The target was an HTH arsR-type domain-containing protein: MSRPLYQLKAEFFKTLGHPARIRVLELLSQREHAVAEMLPEVGIEATNLSQHLALLRRAGLVATRKEGSNVYYSLTSPQVAELLAVARAILTGVLSGQVELLEDLRTAASSVVATGQATDMPDSASGGH

The starting design was a 72-residue minibinder: SKSPAERAAEAFWAEMMRLSPLIVESEAELKRLVAERGGTPEDERRIERVRRRIARLRRKQQLLVARYRASQ

This is the structural model for those sequences.
């Protein structure tokens, strides 16, 4: 009947594991949006956006309210926005380390070429991109 | 006042927002029924009924998109 918390956590992260759903949550972290406002910002087909919004709502991450003929989406908790901020901080650290590693590899490759090591491959200049 | 194009877009989104949650719930139900499948004819009939419901809902979405595109 009840499911273990680690299973619920895994399903929660699977719900977050799509670029369009992340982008929707980022937009809603700023303010509530109508669907028509989100569509150009997410840049996907209308049926796909509708499906992603339904998945997010079923997961309890977004809620709706009606005002006249308009339906607005918002986050159910400010903690969703906090989670995205933590993810960004973690990714910033990871990406910064990758830039340093790629620079070290590029420098080492240039050093090998500059010392006349017997490689005719032109990859020393392209190693960073 | 709203233009005819604005009214068409509002009608399209209102129906799309009605249909998509029904599809999401039916897909979740199908996933659960498949996972709990015992292999009986009754299990297979229940699974098939939910599959037919999903197909009907997706067809409604297809028709909605086609009508909206034709109105552009």
């Amino acid at each position: 009947m009840s499911r273990p918390l680690y299973q619920l956590k895994a399903e929660f992260f699977k719900t977050l594991g799509h670029p369009a759903r992340i982008r929707v949550l980022e937009l809603l972290s700023q303010r509530e949006h109508a669907v028509a406002e989100m569509l150009p910002e997410v840049g996907i087909e209308a049926t796909n956006l509708s499906q992603h919004l339904a998945l997010l709502r079923r997961a309890g991450l977004v809620a709706t309210r009606k005002e006249g003929s308009n339906v607005y989406y918002s986050l159910t908790s400010p903690q969703v926005a906090e989670l995205l901020a933590v993810a960004r901080a973690i990714l910033t650290g990871v990406l910064s380390g990758q830039v340093e590693l790629l620079e070290d590899l590029r420098t080492a490759a240039s050093s090998v070429v500059a010392t006349g090591q017997a490689t005719d491959m032109p990859d020393s200049a392209s190693g960073g991109h | 006042s709203k233009s005819p194009a604005e009214r068409a877009a509002e009608a399209f989104w209102a129906e799309m927002m009605r249909l998509s949650p029904l599809i999401v719930e039916s897909e979740a139900e199908l996933k659960r029924l498949v996972a709990e499948r015992g292999g009986t004819p009754e299990d297979e009939r229940r699974i098939e009924r939910v599959r037919r419901r999903i197909a009907r809902l997706r067809r409604k979405q297809q028709l909605l998109v086609a009508r909206y595109r034709a109105s552009q």

The site lay mainly on target helices. Along the binder's first helix, W13 and M17 met a nonpolar patch around target V35, M16 and S20 lay against target S50, and V24 reached target A54, L55 and R58. Binding was never measured, and all structures and outcomes here came from a structure prediction model. Each round compared one binder mutation with the reference, the best design up to that point.

Round 1 changed V to P at position 65, in the second helix, where valine grazed target T47. The mutation left the predicted stability of the complex about unchanged and was not kept. Proline grazed the same residue, suggesting that this position contributed little.

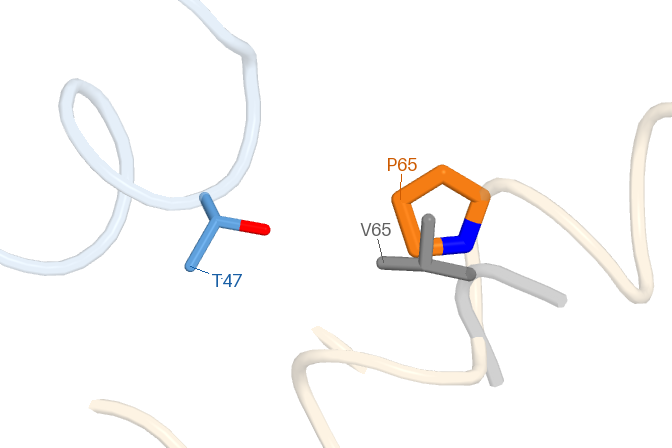
V to P at position 65 beside target T47, with the old side chain gray, the new one orange and target residues blue. Throughout, dashed lines are the polar contacts of just the one model drawn; a bond that most other predictions lack is treated as absent in the text.

Round 2 changed W to F at position 13, where tryptophan rested on target V35, L39 and A46. The variant was predicted to bind far worse and was discarded. It could not be placed reliably on the target, perhaps because the smaller ring covered too little of the nonpolar patch.

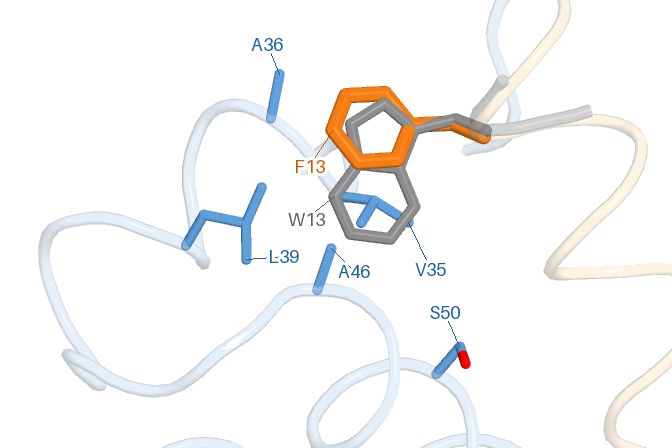
W to F at position 13, with target V35, A36, L39, A46 and S50.

Round 3 changed V to S at position 24, where valine touched target A54, L55 and R58. Set against the reference, the variant was a far weaker binder in the model and was dropped. No dependable binding arrangement emerged; serine probably offered too little nonpolar surface.

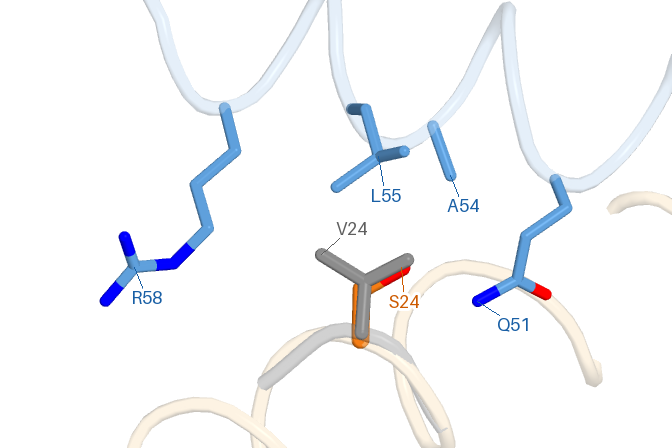
V to S at position 24, laid onto the earlier design's pose, with target Q51, A54, L55 and R58.

Round 4 changed S to A at position 20, where serine lay against target S50 and Q51 and hydrogen-bonded to the former. The complex was expected to form more readily, and the variant became the reference. Alanine kept both neighbours without the hydrogen bond. Binder W13 gained target A36, binder M16 traded target S50 for A46, and binder R32 came near the like-charged target R58. Alanine favors helices and has no hydroxyl to bury, which may have suited this close approach.

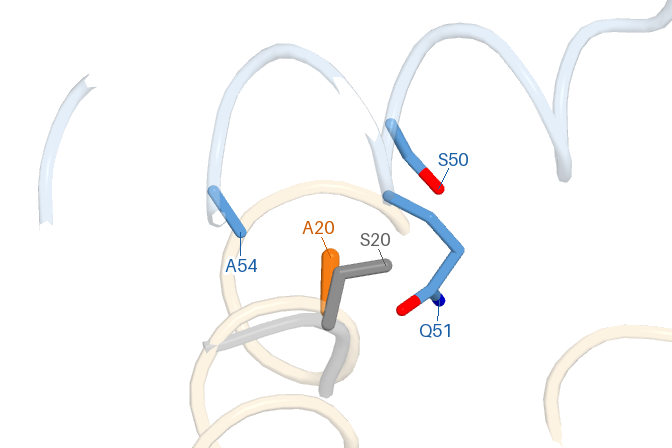
S to A at position 20, with target S50, Q51 and A54.

Round 5 changed V to Q at position 24, where valine now contacted target A54 and L55. The computed outcome was strongly negative for binding, and the reference stood. The variant's placement was uncertain, possibly because a long side chain ending in a polar amide suited these nonpolar neighbours poorly.

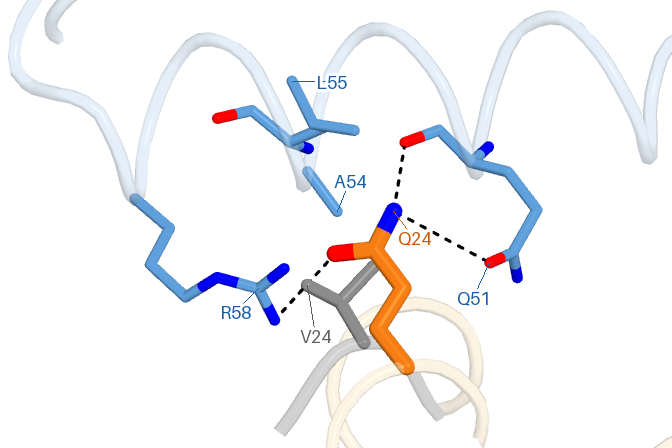
V to Q at position 24, with target Q51, A54, L55 and R58.

Round 6 changed I to Y at position 23, in the first helix, where isoleucine leaned on target Q51. This binder was predicted to hold the target more tightly and became the reference. Tyrosine stayed on target Q51, which binder V24 now also reached. Binder M16 moved from target A46 back to S50, binder E25 lost its packing against target R58, and binder Q61 lost a hydrogen bond to target S50. The flat ring may have covered the glutamine better.

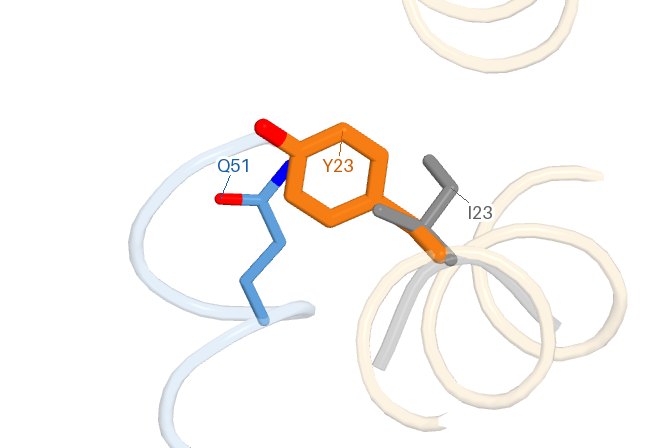
I to Y at position 23, with target Q51.

Round 7 changed V to L at position 24, where valine met target Q51, A54 and L55. The mutation destabilized the modelled complex and was rejected. Leucine retained target A54 and L55 but lost Q51, and binder E10 lost a hydrogen bond to target S69. Since leucine is also nonpolar, its shape was the likelier problem.

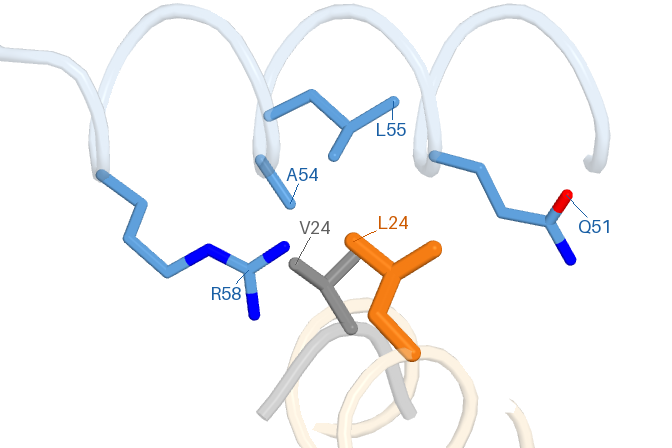
V to L at position 24, with target Q51, A54, L55 and R58.

Round 8 changed Y to E at position 23, where tyrosine covered target Q51. The variant was predicted to bind far worse and was set aside. The model found no convincing complex, suggesting that a charged carboxylate could not replace the packing surface of tyrosine or isoleucine.

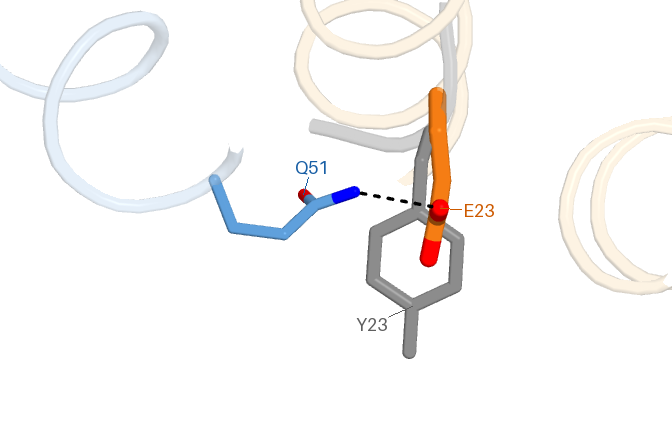
Y to E at position 23, with target Q51.

Round 9 changed W to Q at position 13, where tryptophan now spanned target V35, A36, L39 and A46. Beside the reference, the variant was computed to be a far weaker binder and was discarded. Its contacts could not be assigned with confidence. Like phenylalanine, glutamine probably lacked the broad surface that this patch required.

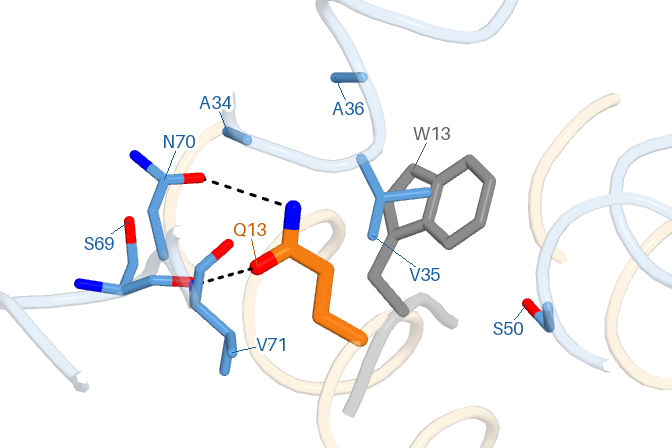
W to Q at position 13, with target residues including V35, A36, S50 and S69.

Round 10 changed P to E at position 21, in the first helix, where proline sat against target A54. The complex was expected to form far more readily, and the variant became the reference. Glutamate kept that contact and formed a salt bridge with target R57. Binder M17 gained target L53, binder V24 regained target R58, and binder M16 shifted from target S50 to A46. Proline interrupts a helix's backbone hydrogen bonding, so its removal may have helped regardless of the new charge.

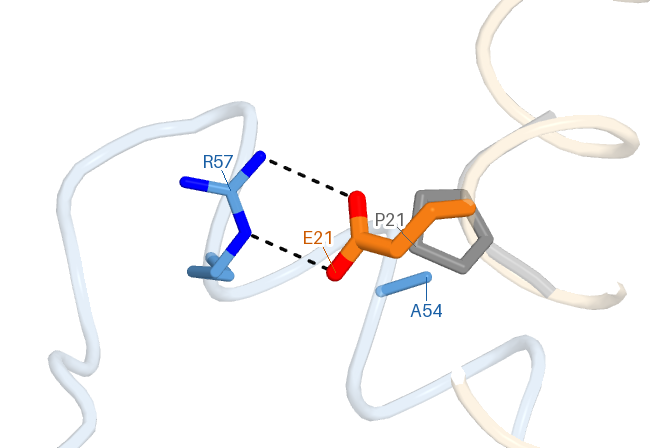
P to E at position 21, with target A54 and R57.

Round 11 changed M to F at position 17, where methionine touched target V35, S50 and L53. The computed outcome was essentially flat for binding, and methionine stayed. Phenylalanine met target V35, V71 and Y73, while binder W13 lost target A36. At target S69, binder K2 gained packing and binder E10 lost its hydrogen bond. These gains and losses may have cancelled.

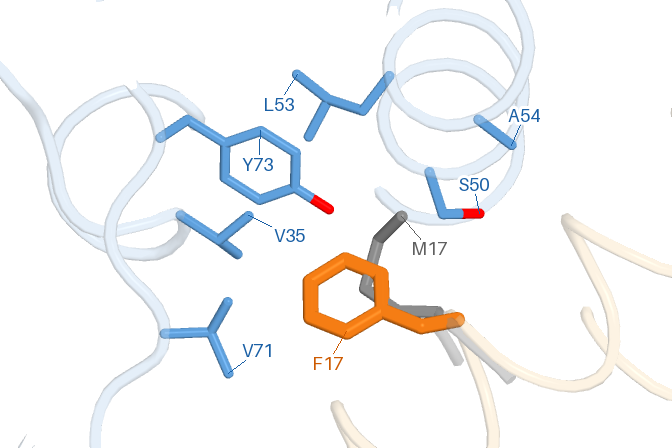
M to F at position 17, with target V35, S50, L53, A54, V71 and Y73.

Round 12 changed R to D at position 69, in the second helix, where arginine made no lasting target contact. This binder was predicted to hold the target much like the reference, which was retained. Aspartate also stayed clear of the target, probably explaining why the charge reversal mattered little.

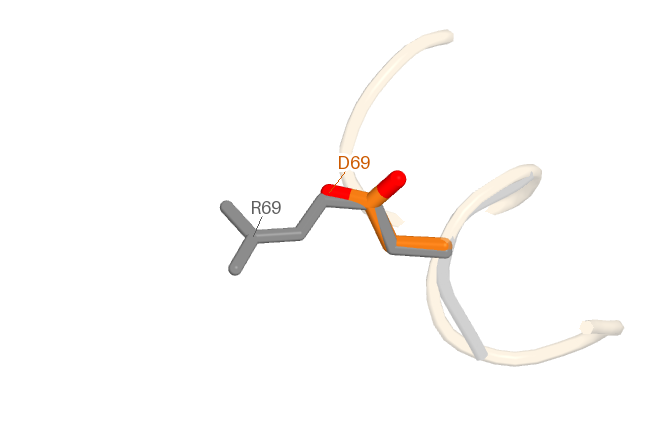
R to D at position 69, with no target residue near enough to draw.

Round 13 changed V to M at position 24, where valine contacted target Q51, A54, L55 and R58. The mutation left the modelled complex about as stable and was not adopted. Methionine kept all but target R58; its flexible, unbranched chain may have adapted where leucine could not.

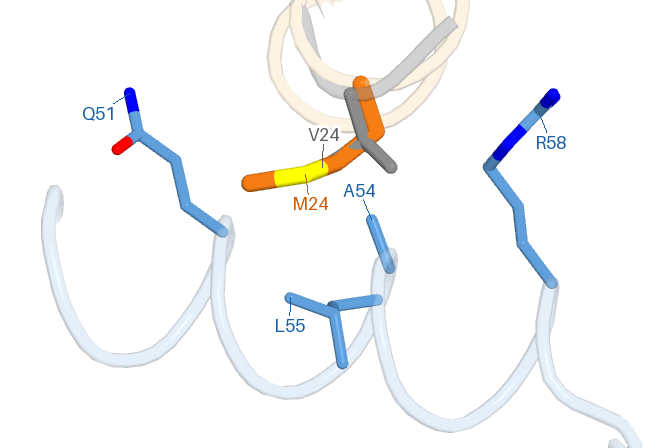
V to M at position 24, with target Q51, A54, L55 and R58.

Round 14 changed V to T at position 24, starting from the same valine contacts. The variant was predicted to bind about as well, and valine stayed. Threonine touched target A54, L55 and R58, its valine-like shape apparently compensating for its hydroxyl. However, serine, glutamine and leucine had been tried on earlier references, which may have been less tolerant.

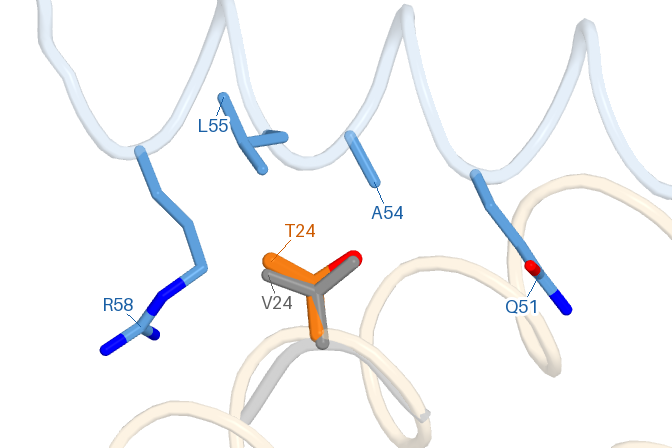
V to T at position 24, with target Q51, A54, L55 and R58.

Round 15 changed E to A at position 21, where glutamate lay on target A54 and paired with target R57. Set against the reference, the variant was a roughly equivalent binder in the model and was not kept. Alanine lacked the salt bridge and only brushed target A54, while binder M16 regained target S50. This suggested that the gain in round 10 came mainly from removing proline.

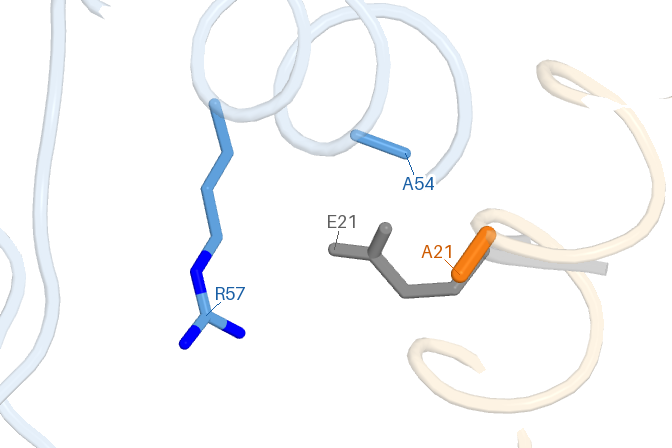
E to A at position 21, with target A54 and R57.

Round 16 changed R to Q at position 58 of the binder, in the second helix, where arginine skimmed target T47, N48 and Q51. The complex was expected to form about as readily, so the reference stood. Glutamine hydrogen-bonded to target Q51, perhaps gaining little over bonding to water.

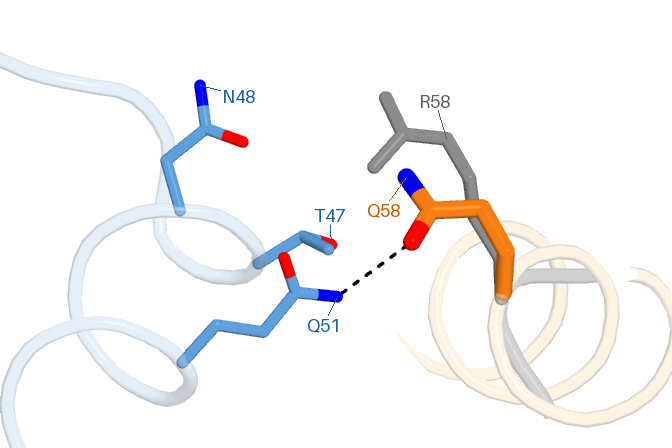
R to Q at binder position 58, with target T47, N48 and Q51.

Round 17 changed F to H at position 12, in the first helix, where phenylalanine lightly touched target A46. The computed outcome was negative for binding, and the mutation was rejected. Histidine made no persistent target contact, but so small a change in contacts did not readily explain the result.

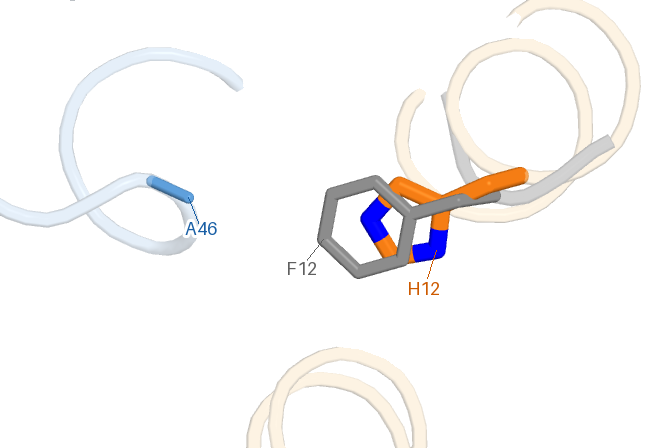
F to H at position 12, with target A46.

Round 18 changed K to E at position 2, in a loop, where lysine hydrogen-bonded to target S69. This binder was predicted to hold the target about as tightly as the reference and was not adopted. Glutamate also bonded to target S69, suggesting that the contact did not depend on charge. A salt bridge appeared between binder R69 and target E45, without evident benefit.

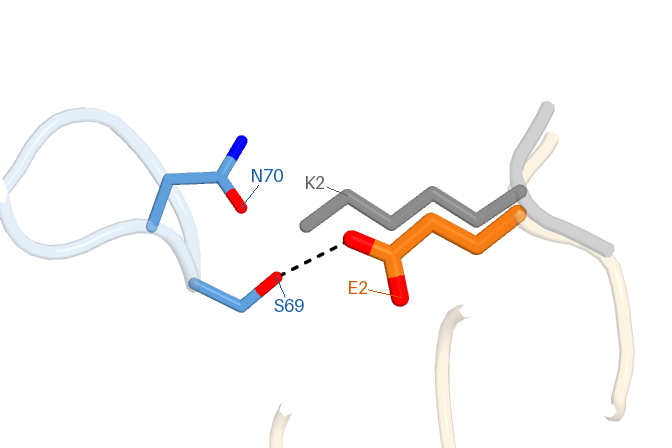
K to E at position 2, with target S69 and N70.

The best design came from round 10 and combined S to A at position 20, P to E at position 21 and I to Y at position 23. Its interface was modelled with confidence, and it was predicted to bind far better than the start. Its sequence was: SKSPAERAAEAFWAEMMRLAELYVESEAELKRLVAERGGTPEDERRIERVRRRIARLRRKQQLLVARYRASQ

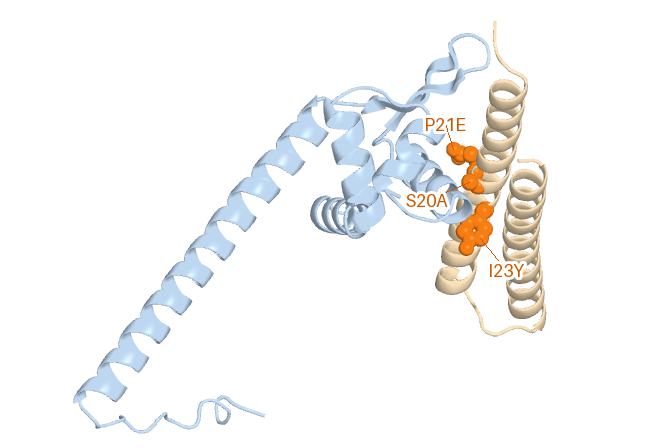
The whole final complex, with the target pale blue, the binder pale orange and side chains that differ from the start as orange spheres.

Overall, the predictions favored an interface carried by the binder's first helix, with tryptophan at position 13 over target V35, A36, L39 and A46, and methionine or phenylalanine beside it at 17. They favored alanine at 20 against target S50, a helix-compatible glutamate or alanine at 21, and tyrosine at 23 against target Q51. Position 24, on target A54 and L55, accepted valine, threonine or methionine. Binder E10, M16 and Q61 also made contacts but were never varied, and the mutations tried in the loop and second helix made little difference. The substitutions to avoid, by these predictions, were histidine for phenylalanine at 12, smaller side chains at 13, serine at 20, proline at 21, glutamate at 23, and serine, glutamine or leucine at 24.